# Designing a minibinder for a riboflavin biosynthesis intermediates N-glycosidase

The target is the riboflavin biosynthesis intermediates N-glycosidase from unclassified Dolichocephalovirinae.

Target sequence: MAVLDIGSWKPWPSGALSNFPPHAFVFEDVECASMEGLVQAFKFNEPYKQVITCKAVGEAAKNMGRRRNLHWQRAQTLWWKSDAYDRHGPEYQALLDRAYNALATNPDFRDALLATGDHFLTHSIGGRDPHETILTEAEFCTRLMRLRREIREGLR

Starting binder: MKKLKVEELLERFRELAQEFFRENGVSMDDDMLEFIEDFLKSLLPDASDEEKEKFDKVTRRFFKLARREGKKPNDETVEEIFEEFVKAAAKVLS

Predicted structure:
Amino acid sequence: MAVLDIGSWKPWPSGALSNFPPHAFVFEDVECASMEGLVQAFKFNEPYKQVITCKAVGEAAKNMGRRRNLHWQRAQTLWWKSDAYDRHGPEYQALLDRAYNALATNPDFRDALLATGDHFLTHSIGGRDPHETILTEAEFCTRLMRLRREIREGLR
Amino acid sequence: MKKLKVEELLERFRELAQEFFRENGVSMDDDMLEFIEDFLKSLLPDASDEEKEKFDKVTRRFFKLARREGKKPNDETVEEIFEEFVKAAAKVLS
């Protein structure tokens, strides 16, 4: 029952599993420099801003999305390309699944994920209220543990 | 080596972008320019002096070429034009 807490400031593999590192991947024809860039891009309803935000990493990406917090929180709506997503709907959860599946093609991310062994993953500083964050601790950690299992089982 | 300040680089970008809009007879898109400046503010403080110098050259060259090639910042093209700029800027500010 070992637990590994994920945080961008922590040593490998924990720090490498946060959204901040420059683990590049392509998501639905858009080049993403980091997962943080991609999830922050979901706050912008204009596709060109989404593309530009995807080029950012780490704290820079997070800062780009900060101005959009009141907008998406008021409507509880996020965006990818020309489509609107209800923050609380199954289509957004499917979008998150597709996004993390794309991240899992990055070899450095895969290596860090497998290095966690069978640890239960947490993100203790993560938000828990889906009305206030685009990605809750549960949404994040359950996807990482799913991907770890799938990679081990040869499904990815 | 010339030391370029982040504020000076952002001012040059805005001046060149404003001139680009003005020369084409269209209103400046403040929301777009503010967004692009936020992106640049996320990268420039950590850039080396060499990277800042390359960014300055890329910025001036980009708008010079856009003018020479007759690119117009209108509702259909402005987003693509600035996406291209951001791509070029990000490449030198790695």

Every structure and outcome here comes from computational prediction, not measurement.

## 1. Binder Glu34 and Glu83

Glu34 forms a salt bridge with target Arg67, and Glu83 rests on target Val51. Should we prioritize threonine in place of Glu34 with aspartate in place of Glu83?

Result: No, predicted binding falls. Thr34 touches Arg67 but cannot pair charges with it, and the shorter Asp83 loses steady contact. Either loss could matter.

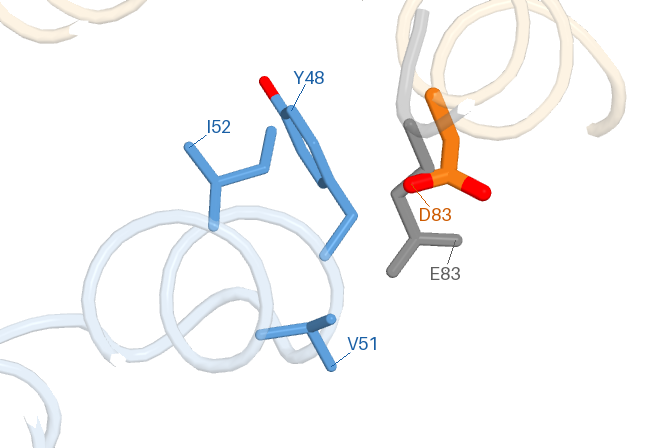
Aspartate in place of Glu83 near target Tyr48, Val51 and Ile52, with the old side chain gray, the new orange and the target blue. Each close-up shows one of several predicted models, with close polar atoms joined by dashes; the description keeps to bonds found in a majority of the models.

## 2. Binder Glu34, Phe39 and Glu79

Glu34 pairs with target Arg67, Phe39 lies against target Ile52, Lys55 and Met64, and Glu79 meets target Tyr48. Do aspartate in place of Glu34, leucine in place of Phe39 and phenylalanine in place of Glu79 help or hurt?

Result: They hurt predicted binding badly. No reliable pose emerges, and we cannot single out a cause.

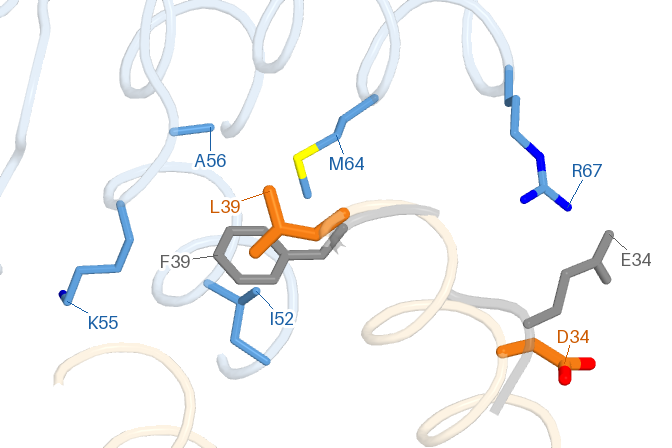
Leucine at 39 and aspartate at 34, with target Ile52, Lys55, Met64 and Arg67.

## 3. Binder Leu40

Leu40 has no steady target contact. True or false: aspartate in place of Leu40 strengthens binding.

Result: False; predicted binding is far weaker, with no dependable pose. Leucine may support the binder's core, where a charge would be costly.

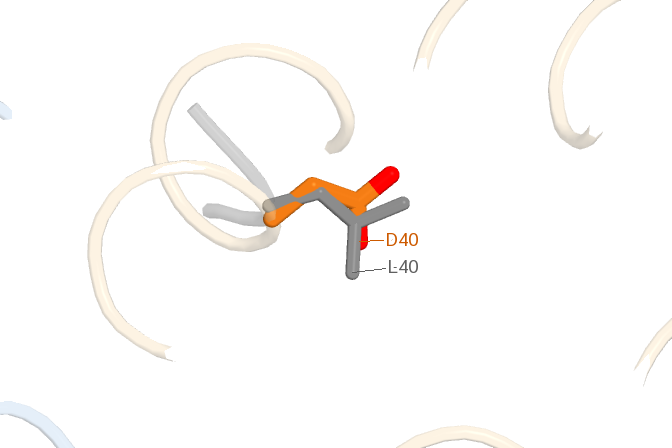
Aspartate in place of Leu40, with no target residue close enough to draw.

## 4. Binder Ser42 and Glu79

Ser42 touches target Ala60, and Glu79 target Tyr48. Can phenylalanine in place of Ser42 with proline in place of Glu79 out-bind the working design?

Result: No, it is predicted to fall far short, and its placement is uncertain. Proline may disrupt the fourth helix, though phenylalanine could contribute.

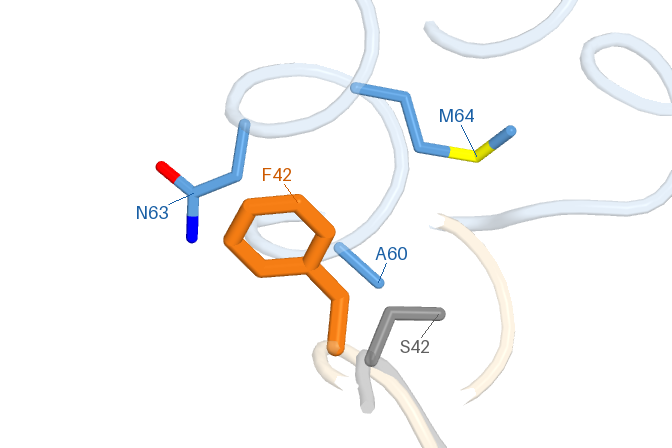
Phenylalanine in place of Ser42, with target Ala60, Asn63 and Met64.

## 5. Binder Glu83

Glu83 sits against target Val51. Should we expect arginine in place of Glu83 to leave binding intact, or change it?

Result: Change it, for the worse, in the prediction. Arg83 only grazes target Tyr48, while binder Met32 loses Tyr48 and binder Phe39 loses target Lys55. The longer, positive side chain may unsettle nearby packing.

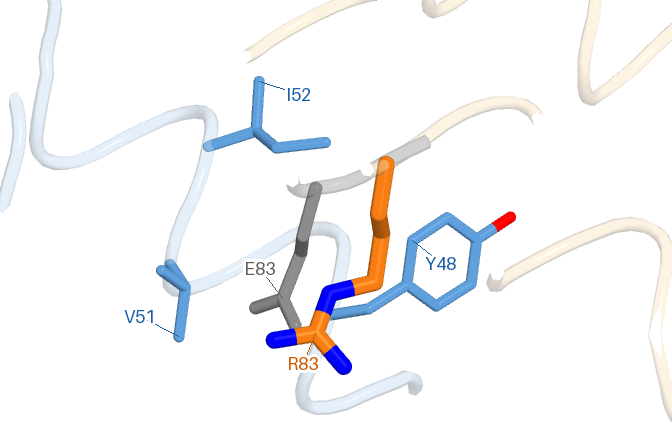
Arginine in place of Glu83, with target Tyr48, Val51 and Ile52.

## 6. Binder Glu79

Glu79 leans on target Tyr48. Does glutamine in place of Glu79 deserve priority?

Result: No, modelled binding drops. The swap removes a charge but keeps the Tyr48 contact, so the contacts offer no explanation.

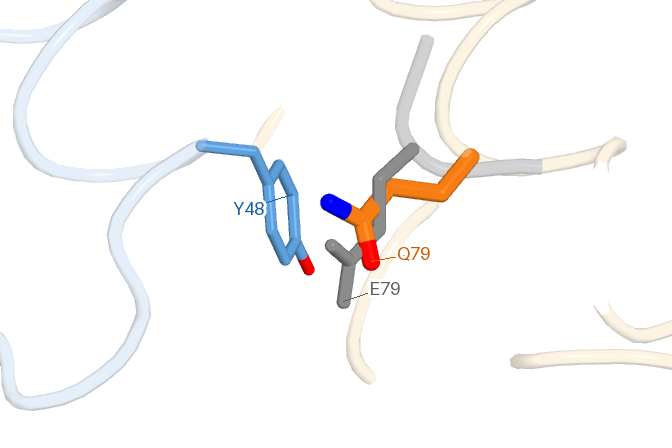
Glutamine in place of Glu79, with target Tyr48.

## 7. Binder Met32, Ser42 and Lys87

Met32 touches target Tyr48, Ser42 meets target Ala60, and Lys87 brushes target Lys55. Do proline in place of Met32, tyrosine in place of Ser42 and arginine in place of Lys87 help or hurt?

Result: They hurt computed binding greatly. Tyr42 adds target Asn63, but Pro32 hardly reaches Tyr48, Arg87 approaches the like-charged Lys55, and binder Phe39 loses Lys55. Lost packing and repulsion may outweigh the gain.

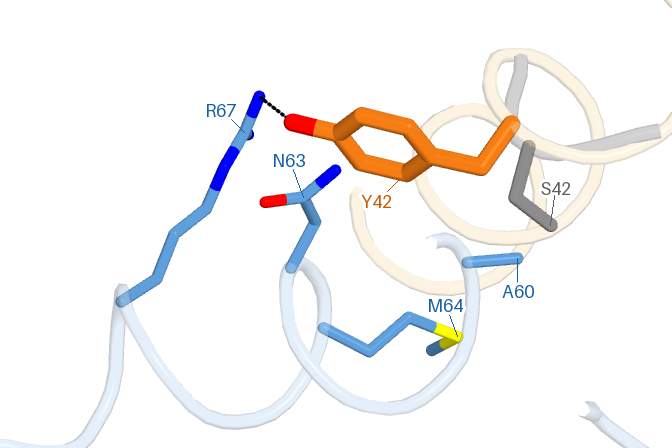
Tyrosine in place of Ser42, with target Ala60, Asn63, Met64 and Arg67.

## 8. Binder Phe39, Glu79 and Lys87

Phe39 covers target Ile52, Lys55 and Met64, Glu79 touches target Tyr48, and Lys87 skims Lys55. True or false: methionine in place of Phe39, aspartate in place of Glu79 and arginine in place of Lys87 strengthen binding.

Result: False; predicted binding is essentially unchanged, so the working design stays. The binder shifts: Met39 keeps only Ile52, Asp79 loses contact, and binder Asp31 loses its salt bridge to target Lys49. New packing, including binder Arg87 and Val86 on Tyr48, may compensate.

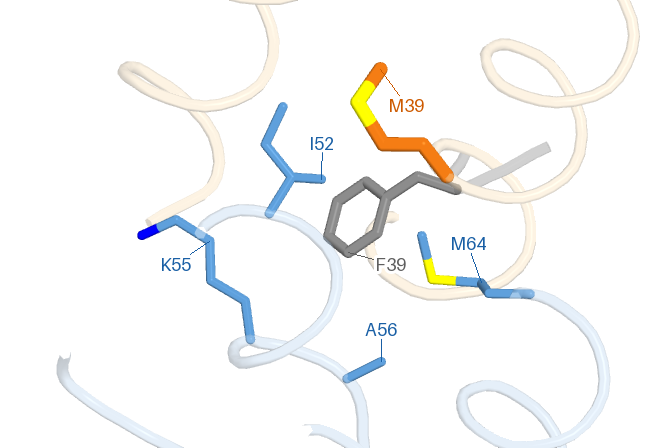
Methionine in place of Phe39, with target Ile52, Lys55, Ala56 and Met64.

## 9. Binder Ser42 and Ala90

Ser42 touches target Ala60, while Ala90 has no steady partner. Can tyrosine in place of Ser42 with valine in place of Ala90 out-bind the working design?

Result: Yes, it is predicted to, and both swaps carry forward. Tyr42 spreads over target Ala60, Asn63 and Met64, and Val90 just reaches target Lys55. Broader coverage plausibly helps, although the swaps share the credit.

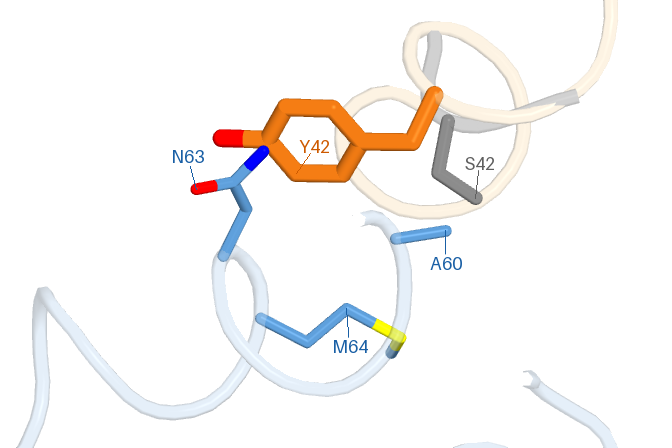
Tyrosine in place of Ser42, with target Ala60, Asn63 and Met64.

## 10. Binder Phe39 and Lys87

Phe39 rests on target Ile52 and Met64, and Lys87 grazes target Lys55. Will lysine in place of Phe39 with arginine in place of Lys87 leave binding intact, or change it?

Result: Change it, much for the worse, as modelled, with no trustworthy pose. Arg87 also appeared in trial 8's tie, so suspicion falls on Lys39, which brings a charge to a greasy patch.

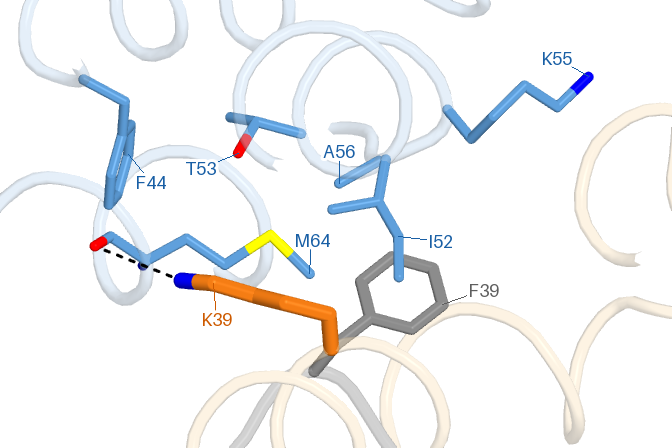
Lysine in place of Phe39, with target Phe44, Ile52, Lys55 and Met64.

## 11. Binder Asn24

Asn24, in the first helix, makes no steady target contact. Should we prioritize alanine in place of Asn24?

Result: Yes, predicted binding rises, and Ala24 joins the working design. It makes no steady contact either; alanine's stronger preference for helices may steady the fold.

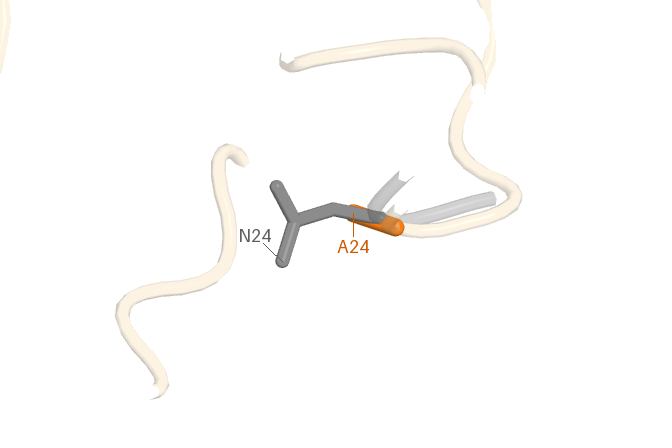
Alanine in place of Asn24, with no target residue within drawing range.

## 12. Binder Phe82

Phe82, in the fourth helix, has no lasting target contact. Does leucine in place of Phe82 help or hurt?

Result: It hurts predicted binding. Leu82 also lacks a target partner, so the cause may be looser packing inside the binder.

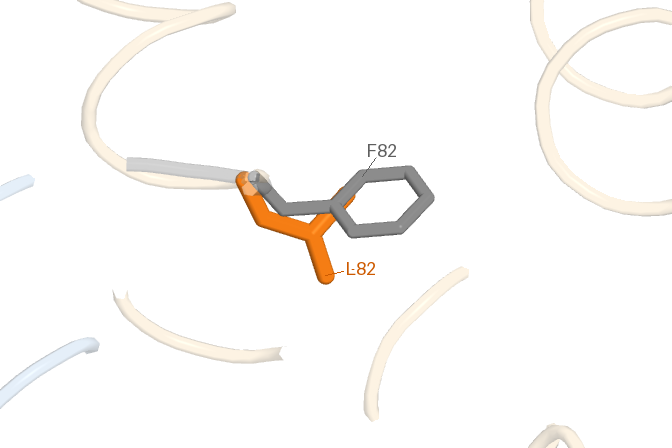
Leucine in place of Phe82, with no target residue near enough to show.

## 13. Binder Phe35 and Val90

Phe35 nestles among target Phe44, Lys49, Ile52 and Met64, and Val90 now rests on target Lys55. True or false: tyrosine in place of Phe35 with tryptophan in place of Val90 strengthens binding.

Result: False; computed binding is far weaker. The binder moves, setting Tyr35 against target Phe44 and Arg67, and Trp90 against target Tyr48 and Ile52. The salt bridge from binder Asp31 to Lys49 breaks. Either the hydroxyl or tryptophan's bulk could force the move.

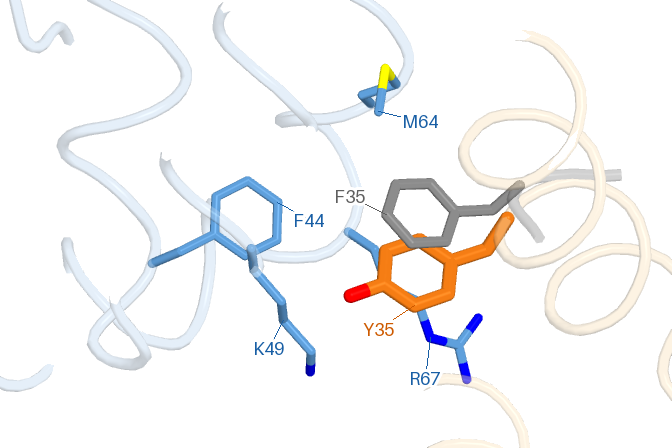
Tyrosine in place of Phe35, with target Phe44, Lys49, Met64 and Arg67, the old binder laid onto the new pose.

## 14. Binder Asp38, Glu79 and Glu83

Asp38 forms a salt bridge with target Arg67, both glutamates touch target Tyr48, and Glu83 also meets target Val51. Can serine in place of Asp38, aspartate in place of Glu79 and glycine in place of Glu83 out-bind the working design?

Result: No, the variant is predicted to fall far short, without a credible pose. Losing a charge pair, shortening side chains and putting flexible glycine in a helix could all contribute.

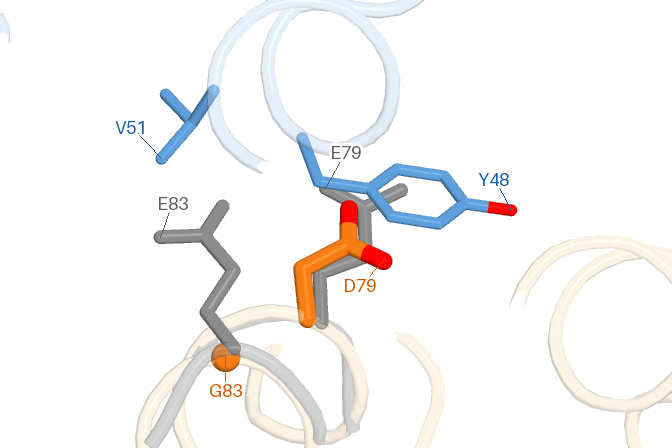
Aspartate at 79 and glycine at 83, with target Tyr48 and Val51, the variant laid onto the earlier pose.

## 15. Binder Asp38, Phe39 and Tyr42

Asp38 pairs with target Arg67, Phe39 covers target Ile52, Lys55 and Met64, and Tyr42 spans target Ala60, Asn63 and Met64. Will leucine in place of Asp38, histidine in place of Phe39 and threonine in place of Tyr42 leave binding intact, or change it?

Result: Change it, with a large predicted loss. Leu38 touches Arg67 without a salt bridge, the more polar His39 trades Lys55 for target Ala56, and Thr42 keeps only Ala60. Gains elsewhere, including binder Lys87's salt bridge to target Glu31, apparently cannot compensate.

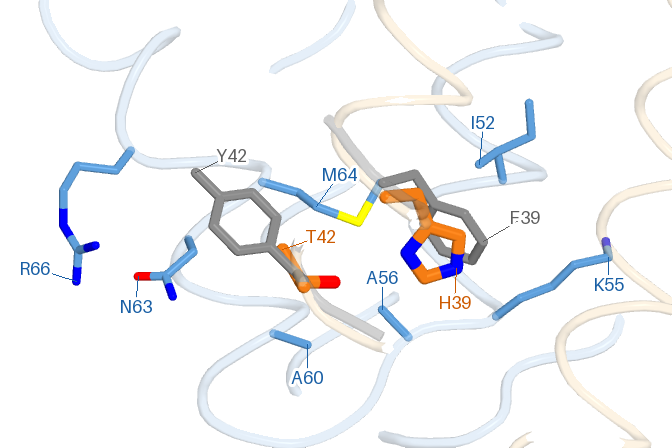
Histidine at 39 and threonine at 42, with target Ile52, Ala56, Ala60 and Met64.

## 16. Binder Lys41, Tyr42 and Glu79

Lys41 has no steady partner, Tyr42 covers target Ala60, Asn63 and Met64, and Glu79 touches target Tyr48. Should we prioritize glycine in place of Lys41, asparagine in place of Tyr42 and lysine in place of Glu79?

Result: Yes, predicted binding rises, and all three are kept. Asn42 retains Ala60 and hydrogen-bonds to Asn63, Lys79 still meets Tyr48, and Gly41 has no steady contact. The hydrogen bond may help, as may removing a positive charge near target Arg67, but no swap is tested alone.

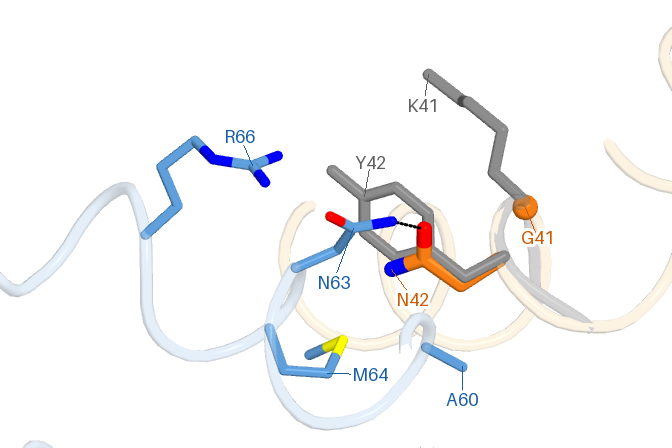
Asparagine at 42 and glycine at 41, with target Ala60, Asn63, Met64 and Arg66.

## What this target wants

The best design carries Ala24, Gly41, Asn42, Lys79 and Val90. Its interface is confidently modelled, and it is predicted to bind far better than the start.

Final binder: MKKLKVEELLERFRELAQEFFREAGVSMDDDMLEFIEDFLGNLLPDASDEEKEKFDKVTRRFFKLARREGKKPNDETVKEIFEEFVKAAVKVLS

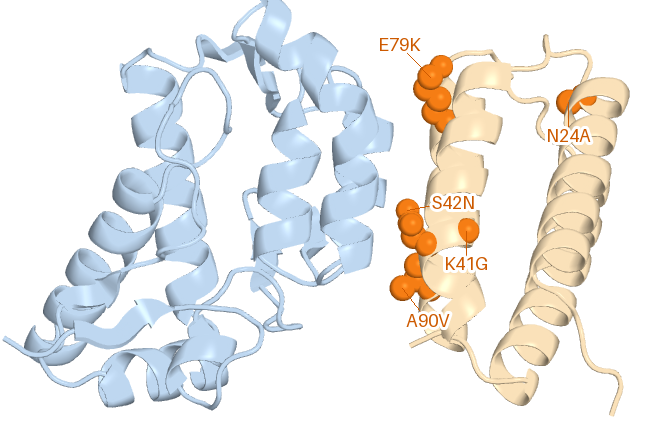
The final complex, target pale blue and binder pale orange, with changed side chains as orange spheres.

The predictions favor a hydrophobic center: binder Phe35 and Phe39 against target Ile52 and Met64, supported by binder Ile36 and Val86 on Ile52 and Val90 on target Lys55. Methionine at 39 is tolerated in one combination, with a shifted pose.

Around that center, they favor binder Asp31 pairing with target Lys49, and Met32, Lys79 and Glu83 reaching target Tyr48. At binder position 42, tyrosine and asparagine each appear in an improved design, reaching target Ala60 and Asn63. Binder Glu34 and Asp38 remain acidic, though their early salt bridges to target Arg67 are absent from the final model.

Away from the interface, the predictions favor binder Ala24, Leu40 and Phe82. They argue against arginine at 83 and, less firmly because those swaps came in groups, against helix prolines, polar side chains at 39 and extra bulk at 35 and 90.